# Side-chain replacements in an antibody Fv against ClpS

The target is the ATP-dependent Clp protease adapter protein ClpS from Alphaproteobacteria: MSDIFSAADKPSTIERPKDETRPKLARPRLHKVILLNDDYTPREFVVMLLKAEFGMNEPQALGVMLTAHRRGACVVAVFPRDVAETKSARASDAARAKGYPLMFTTEPEE

The starting antibody Fv is: VH: EVQLVQSGAEVKKPGESLKISCKGSGYTFTRYSIGWVRQMPGKGLEWMGIIFIKINLIRYSPSFQGQVTISADKSITTAYLQWSSLKASDTAMYYCARLGNTGYSRAFHLWGQGTLVTVSS VL: DIVMTQTPLSSPVTLGQPASISCRSSQSLADILGDNLLSWLQQRPGQPPRLLIYEASNLYSGVPDRFSGSGAGTDFTLKISRVEAEDVGVYYCMQSRQFPITFGGGTKVEIK

Predicted complex (target, then binder):
């Protein structure tokens, strides 16, 4: 069974109960969506994008943007792999549509 | 040493094509962007556009959109500015410049020596 | 586009005396954190531009401390406390708050 949680619009801490019906197979792993800092994308655009694509309120979005600025990157949210990759790609493409180099990536959560 | 080295001066006729180069060395080329700046004889500076090397994203000034092509080759750490058909009004000095990131964000802190392009009949 | 207006166009100065250059933008250059995305460049005769000041008031590495920048929002000033012969050239302000990046028209500093 999948550990997939419905967290598409909001960052979340992911917890799950035990699976009852599954034949095996590798369960979907959770993946971090990571915002990478760049010094060209306007800060207000970063905040707006985090609100629109990840459902953050303004204090949350500002905090993520500032962390990425200070540290080079910040974890935005955690999702099952397919959702994390889709949201990461969508957010990166939204930046490209405005001609900004802002980038989101994913990596497995340990 | 961290530097940008541009190709040499060019003397061309109207209608000819031209591709000038800007080679970055002494740093990780893909971590920065390269902008192109025109300076017509006796005039000020004009931003032409910028390439964000890592993702090959190009932004043009509206005044230069469709007039020039900006590109880069990561394997030889070189950015390019290119015309398909030069005009006499393209006579100018052309600079490449690296836009800073961490610590010097959005400031052109490193400049090439310039390439003089002369276009005359 | 953000229009950058520099004054004066020319600043003849006696050696050892101060010089002051003004730059005004058509829109605020402050971002949501209050950082002013304004740079000052120097172009000596026959040379490429070089960075003096970034973010309105920060001195770039290797630039003499007789150069200083101040201002916020739409009004900015570059000062040279004591002009030296090597300071002859044209000075430009530049905004990088938004694309397209735009420059002021330049101020020529010369020794009289």
């Amino acid at each position: 069974m999948s550990d997939i949680f419905s967290a598409a619009d909001k960052p979340s801490t992911i917890e799950r109960p035990k699976d009852e019906t599954r034949p095996k197979l590798a369960r979907p792993r959770l993946h971090k969506v990571i915002l990478l800092n760049d010094d060209y994308t306007p800060r207000e655009f970063v905040v707006m994008l985090l609100k629109a694509e990840f459902g953050m309120n303004e204090p949350q979005a500002l905090g993520v943007m500032l962390t990425a600025h200070r540290r080079g990157a910040c974890v935005v949210a955690v999702f099952p792999r397919d959702v994390a990759e889709t949201k990461s790609a969508r957010a990166s493409d939204a930046a490209r549509a405005k001609g900004y180099p802002l980038m989101f990536t994913t990596e497995p959560e340990e | 040493e961290v530097q940008l080295v541009q190709s040499g001066a060019e003397v061309k006729k109207p209608g000819e094509s031209l591709k000038i180069s800007c080679k970055g060395s002494g740093y990780t080329f893909t971590r920065y962007s390269i902008g192109w700046v025109r300076q017509m004889p006796g005039k000020g500076l004009e931003w032409m556009g910028i390439i964000f090397i890592k993702i090959n994203l190009i932004r043009y000034s509206p005044s230069f959109q469709g007039q020039v092509t900006i590109s880069a080759d990561k394997s030889i750490t070189t950015a390019y500015l290119q015309w398909s058909s030069l005009k006499a009004s393209d006579t100018a000095m052309y600079y490449c410049a690296r836009l800073g990131n961490t610590g010097y964000s959005r400031a052109f802190h490193l400049w090439g020596q310039g390439t003089l392009v002369t276009v005359s009949s | 586009d953000i229009v950058m207006t520099q004054t004066p166009l020319s600043s003849p100065v006696t050696l050892g005396q101060p010089a002051s250059i003004s730059c005004r933008s058509s829109q605020s250059l402050a971002d949501i954190l209050g950082d002013n995305l304004l740079s000052w460049l120097q172009q000596r005769p026959g040379q490429p531009p070089r960075l003096l000041i970034y973010e309105a008031s920060n001195l770039y590495s290797g630039v003499p401390d007789r150069f200083s920048g101040s201002g916020a929002g739409t009004d900015f000033t570059l000062k040279i406390s004591r002009v030296e012969a090597e300071d002859v050239g044209v000075y430009y302000c530049m905004q990088s708050r938004q694309f397209p990046i735009t420059f002021g028209g330049g101020t020529k500093v010369e020794i009289k």

The site centres on the ClpS loop carrying Asp39 and Tyr40, which meets CDR-H3. CDR-H2 lies against a neighbouring ClpS patch from Arg96 to Met103, while the light chain pairs charges with helical ClpS Arg43 and Glu44.

Binder residues carry a VH or VL prefix and are numbered sequentially along each chain; unprefixed residues belong to ClpS. The structures are models, so every effect on binding is a prediction. Each round starts from the incumbent, the best design so far, and is compared with it.

## 1. VH Arg106→Tyr and VL Leu33→Tyr

This pair is predicted to impair binding severely. In the incumbent, VH Arg106 in CDR-H3 rests on Tyr40 and hydrogen-bonds to the backbone of Asp39, Tyr40 and Thr41. VL Leu33 in CDR-L1 sits against Arg43, Met65 and Leu66. The variant cannot be placed reliably, so a poor fit of either rigid ring is only an inference.

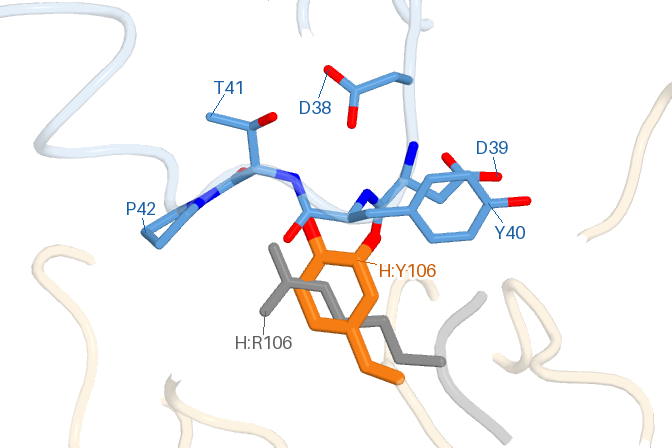
VH Arg106→Tyr beside ClpS Asp38 through Pro42, with the old side chain gray, the new one orange and target residues blue. Here and below, any dashes link polar atoms that lie close in one sampled model; some don't hold up in repeat predictions, and the text doesn't count them.

## 2. VH Arg106→Phe and VL Ile32→Asn

The variant comes out far behind in the prediction. Phenylalanine has none of arginine's side-chain hydrogen-bond donors, and asparagine puts a polar amide where VL Ile32 meets Arg43, Glu44 and Val47. Either could be costly, but there is no dependable model of the complex to examine.

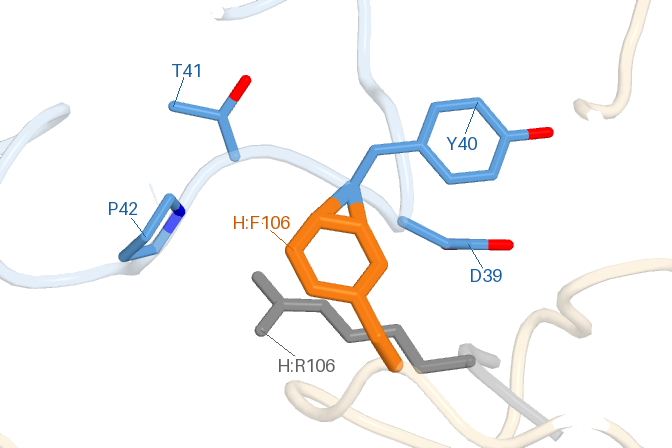
VH Arg106→Phe with ClpS Asp39, Tyr40, Thr41 and Pro42.

## 3. VH Asn101→Asp

This replacement is predicted to be neutral. The CDR-H3 asparagine only grazes Asp39 and Tyr40, whereas aspartate makes a backbone hydrogen bond to Asp39. That gain may be offset by bringing two carboxylates near each other. The starting design remains the incumbent.

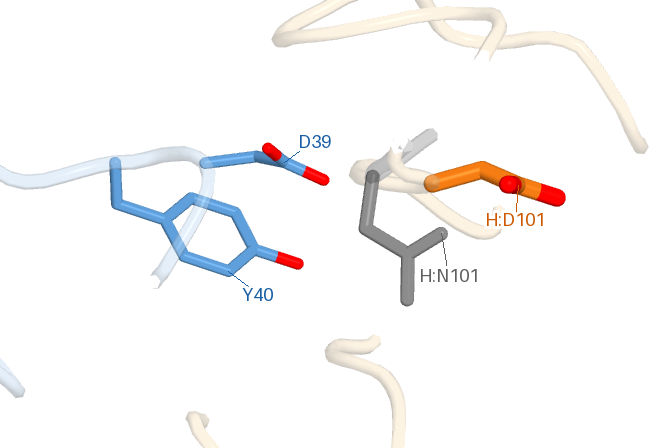
VH Asn101→Asp near ClpS Asp39 and Tyr40.

## 4. VH Leu57→Ile

Isoleucine here is expected to reduce affinity. The CDR-H2 leucine nestles against Arg96, Tyr100 and Pro101, and its isomer yields no trustworthy binding geometry. Since size and hydrophobicity hardly change, the likely issue is shape, with the branch now closer to the backbone.

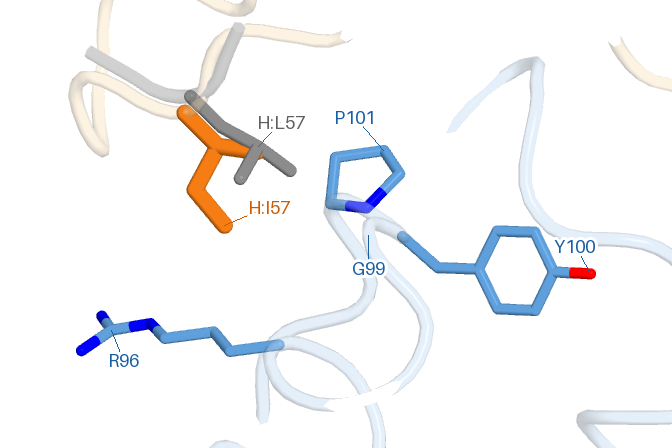
VH Leu57→Ile among ClpS Arg96, Gly99, Tyr100 and Pro101.

## 5. VH Ser105→Phe and VL Asp35→Gln

Together these are predicted to be strongly deleterious. VH Ser105 lies against Asp39, and VL Asp35 forms a salt bridge with Arg43. The variant's placement is uncertain, but glutamine necessarily gives up the charge pairing, and phenylalanine may be too large and nonpolar beside Asp39. Their effects cannot be separated.

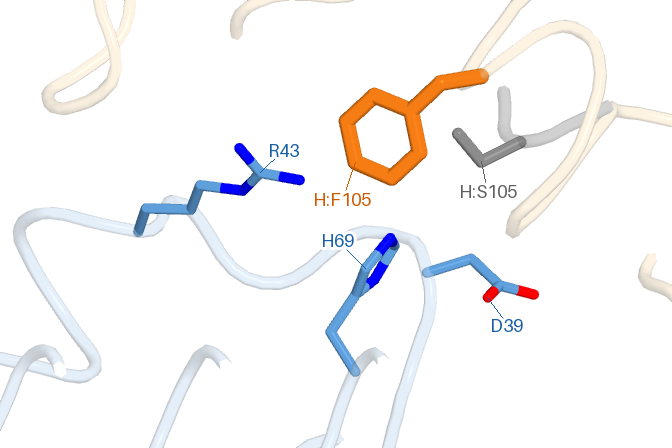
VH Ser105→Phe with ClpS Asp39, Arg43 and His69.

## 6. VH Arg106→His and VL Leu33→Glu

This Fv is predicted to bind much more weakly. Histidine probably cannot span the Asp39 to Thr41 backbone as arginine does. Glutamate might seem to suit Arg43, but it also brings charge to the spot where VL Leu33 touches nonpolar Met65 and Leu66. Without a well-defined complex, both explanations stay tentative.

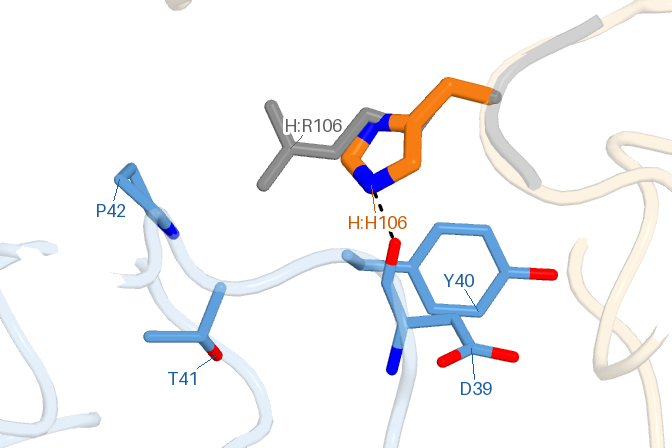
VH Arg106→His alongside ClpS Asp39 through Pro42.

## 7. VH Thr102→Ile and VL Asp35→Ser

The prediction puts this pair behind the incumbent. VH Thr102 makes a backbone hydrogen bond to Asp39, which isoleucine could in principle keep, although the new contacts are unresolved. Serine cannot replace the salt bridge from VL Asp35 to Arg43. As in round 5, that loss is a plausible cause but is not isolated.

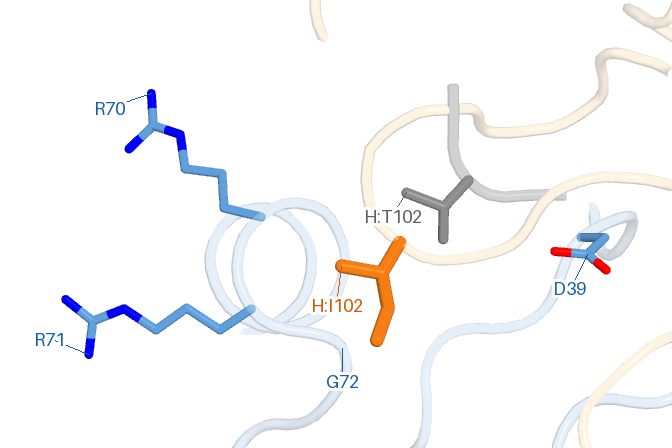
VH Thr102→Ile with ClpS Asp39, Arg70, Arg71 and Gly72.

## 8. VH Ile55→Val

Valine is predicted to improve binding, and this variant becomes the incumbent. The CDR-H2 isoleucine touches Arg96, Pro101 and Met103; valine, one carbon smaller, keeps the first two. Elsewhere, VH Arg106 loses its hydrogen bond to the Asp39 backbone, and VL Asp31 its packing against Arg43. A smaller side chain may let the loop settle more comfortably, but the contacts themselves do not explain the gain.

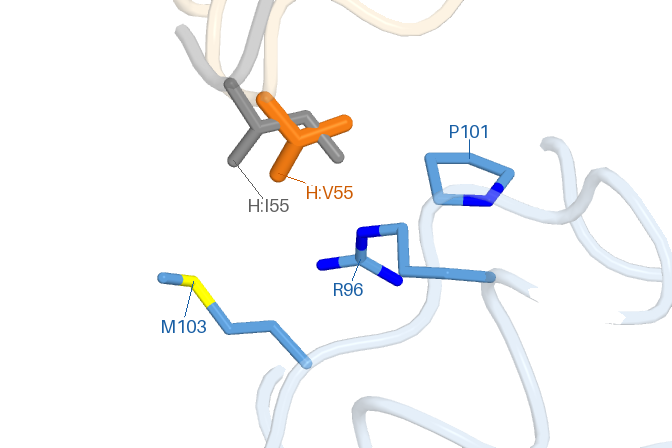
VH Ile55→Val beside ClpS Arg96, Pro101 and Met103.

## 9. VH Ser33→Tyr and VH Arg59→Leu

These replacements are expected to reduce affinity sharply. VH Ser33 in CDR-H1 touches Tyr40 and makes a backbone hydrogen bond to it, while VH Arg59 in CDR-H2 bonds to the backbone of Lys98 and Gly99. No convincing arrangement emerges for the variant. Leucine's side chain cannot donate those bonds, and the added tyrosine may crowd Tyr40.

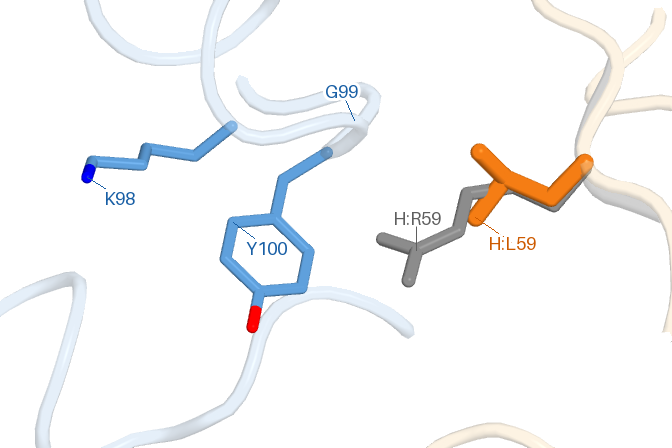
VH Arg59→Leu near ClpS Lys98, Gly99 and Tyr100, with the variant superimposed on the earlier design's pose.

## 10. VH Asn101→Gly and VH Arg106→Met

The pair comes out ahead in the prediction, and both replacements carry forward. In the incumbent, VH Asn101 packs against Asp39 and Tyr40, which glycine scarcely reaches. VH Arg106 by now only rests on Tyr40, without its earlier hydrogen bonds, and methionine preserves that contact. A flexible, unbranched chain may therefore serve where rings do not, while glycine may relax CDR-H3. Neither can be credited alone.

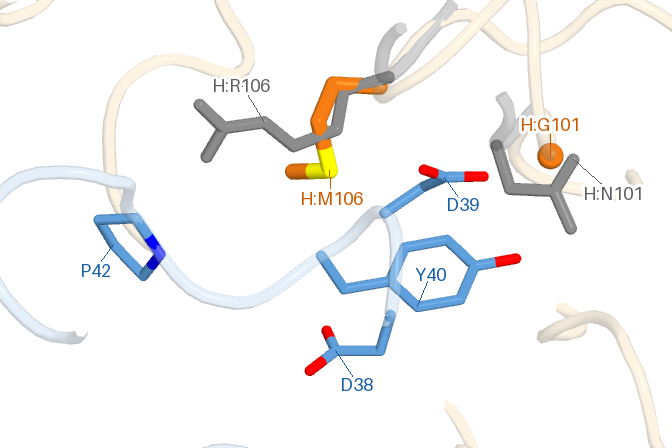
VH Arg106→Met and VH Asn101→Gly with ClpS Asp38, Asp39, Tyr40 and Pro42.

## 11. VH Phe52→Tyr and VL Leu33→Gln

Binding is predicted to be greatly impaired. VH Phe52 in CDR-H2 bridges Tyr40 and Pro101, and VL Leu33 now leans on Arg43 alone. Both replacements add polar groups at packing positions, where shedding water could be costly, though the modelled complex is too uncertain to show this.

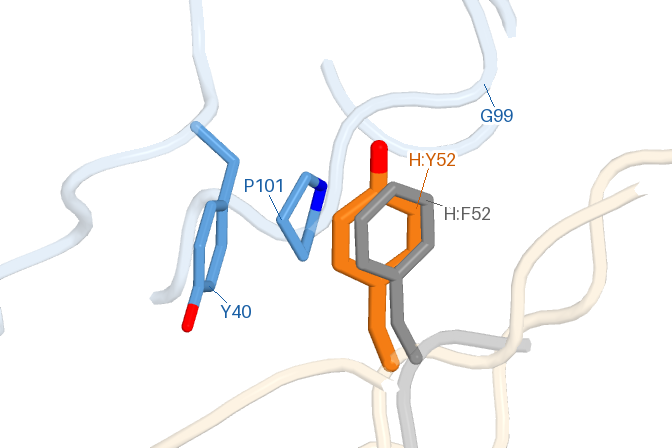
VH Phe52→Tyr with ClpS Tyr40, Gly99 and Pro101.

## 12. VH Arg59→Glu

This charge reversal is predicted to be highly deleterious. Arginine lies against Gly99 and hydrogen-bonds to the Lys98 and Gly99 backbone; glutamate merely brushes Gly99. Backbone carbonyls at a helix end generally welcome a positive donor and disfavor a carboxylate, which probably explains the result. New packing of VH Met106 against Asp39 and VL Asp31 against Arg43 does not compensate.

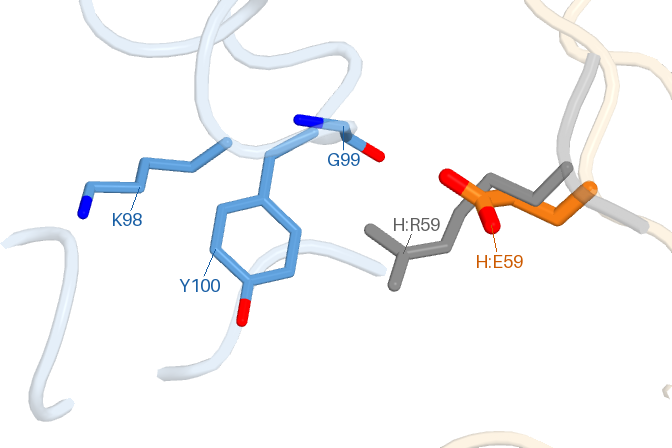
VH Arg59→Glu beside ClpS Lys98, Gly99 and Tyr100.

## 13. VH Leu99→Ser and VL Leu37→Phe

The combination is expected to enhance affinity and takes over as incumbent. In CDR-H3, serine keeps leucine's backbone hydrogen bond to Tyr40 but gives up its packing. VL Leu37 has no persistent target contact, and phenylalanine only skims Arg43.

The gains appear elsewhere: VH Gly101 makes a backbone hydrogen bond to Asp39, VL Asp31 packs against Arg43, and VL Leu33 reaches Met65. This suggests that one or both replacements act indirectly, by reseating the loops.

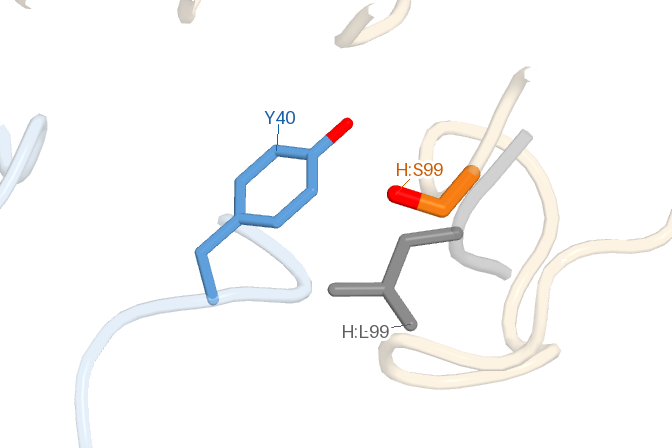
VH Leu99→Ser next to ClpS Tyr40.

## 14. VH Ser33→Ala and VH Met106→Arg

This variant is predicted to bind more tightly, so both replacements are kept. Alanine gives up serine's hydrogen bonds and packing with Tyr40. Where methionine only touches Tyr40, the restored arginine packs against both Asp39 and Tyr40 and makes backbone hydrogen bonds with them.

The surroundings adjust too. VH Ile50 meets Tyr40, VH Val55 reaches Met103, and VH Ser99 trades its backbone hydrogen bond to Tyr40 for a side-chain one. The bonds from VH Arg59 to Lys98 and VH Thr102 to Asp39 disappear. Arginine's fuller grip on the loop is an attractive explanation, but alanine may contribute as well.

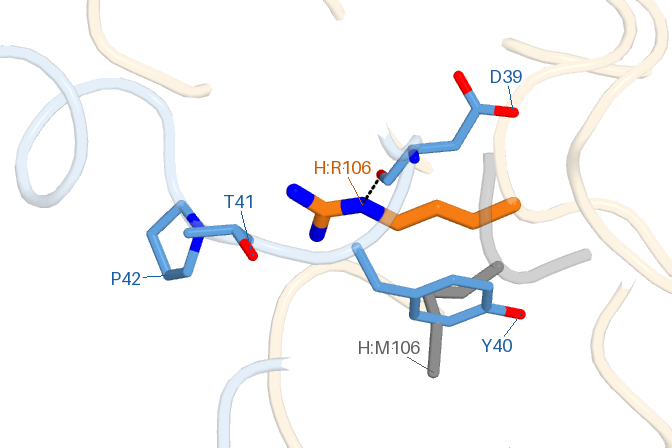
VH Met106→Arg with ClpS Asp39, Tyr40, Thr41 and Pro42.

## 15. VH Ser105→Arg and VH Ala107→Ser

Weaker binding is predicted for this pair. VH Ser105 is only marginally in contact with Asp39. Arginine packs against Asp39 and His69, but also brings its positive charge close to Arg43, and repulsion may outweigh the added contact. Neither residue at VH 107 steadily engages ClpS, though an effect on loop shape remains possible.

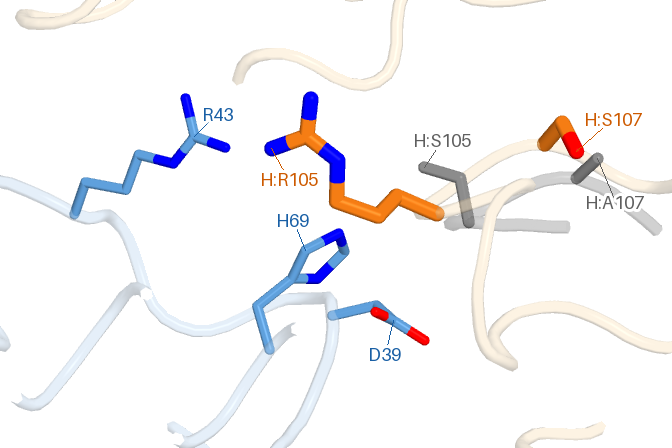
VH Ser105→Arg and VH Ala107→Ser with ClpS Asp39, Arg43 and His69.

## 16. VH Phe52→Tyr and VH Val55→Ile

In the prediction, this variant falls far behind. Tyrosine retains phenylalanine's contacts with Tyr40 and Pro101, and isoleucine retains valine's with Arg96, Pro101 and Met103. VH Arg59 even regains its bond to the Lys98 backbone, so the contacts do not account for the drop. Round 8 favors valine, and round 11 also casts suspicion on the tyrosine hydroxyl, so both may contribute.

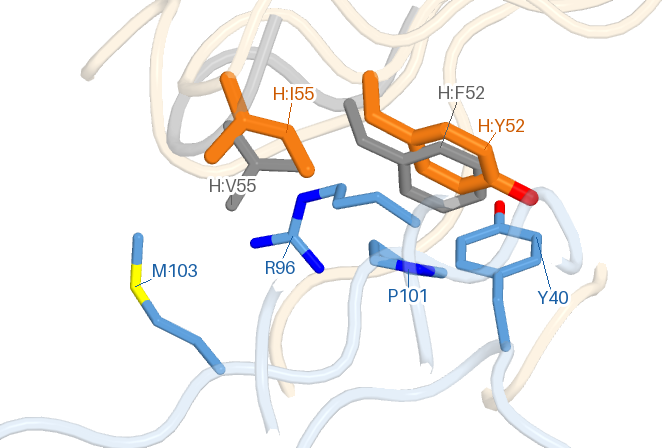
VH Val55→Ile and VH Phe52→Tyr with ClpS Tyr40, Arg96, Pro101 and Met103.

## The best design and what ClpS favors

The best design overall is the incumbent from round 14: VH: EVQLVQSGAEVKKPGESLKISCKGSGYTFTRYAIGWVRQMPGKGLEWMGIIFIKVNLIRYSPSFQGQVTISADKSITTAYLQWSSLKASDTAMYYCARSGGTGYSRAFHLWGQGTLVTVSS VL: DIVMTQTPLSSPVTLGQPASISCRSSQSLADILGDNFLSWLQQRPGQPPRLLIYEASNLYSGVPDRFSGSGAGTDFTLKISRVEAEDVGVYYCMQSRQFPITFGGGTKVEIK

It differs from the start by VH Ser33→Ala, VH Ile55→Val, VH Leu99→Ser, VH Asn101→Gly and VL Leu37→Phe. It is predicted to bind far more tightly than the starting Fv, and its interface is modelled with confidence.

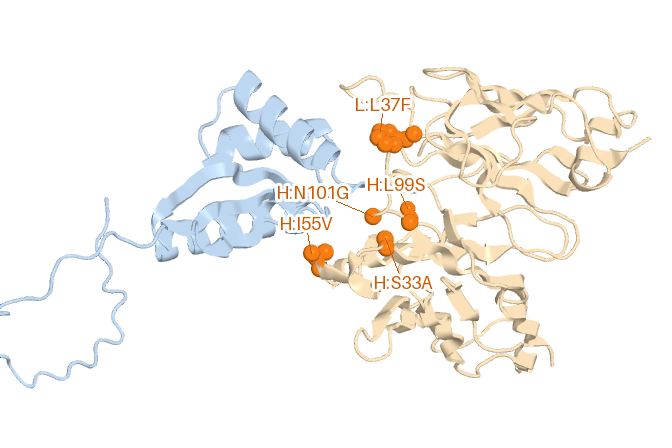
The whole final complex, with ClpS pale blue, the Fv pale orange and side chains that differ from the start as orange spheres.

The predictions favor surrounding ClpS Tyr40 with nonpolar VH Ile50 and VH Phe52, a small hydrogen-bonding VH Ser99, and VL Phe99. VH 106 suits a long, flexible side chain: methionine is tolerated, and arginine can also engage the loop backbone. On the Pro101 patch, the preference is for valine at VH 55, leucine at VH 57 and a positive donor, VH Arg59, facing the Gly99 backbone.

In the light chain, the favored design pairs VL Asp31 and VL Asp35 with Arg43, and VL Arg97 with Glu44, while VL Ile32 and VL Leu33 supply aliphatic packing.

The clearest things to avoid, judging by single replacements, are glutamate at VH 59 and isoleucine at VH 55 or VH 57. With less certainty, because they appear only in pairs, the predictions also disfavor rings at VH 106, tyrosine at VH 33 or VH 52, bulky residues at VH 105, polar residues at VL 32 or VL 33, and loss of the negative charge at VL 35.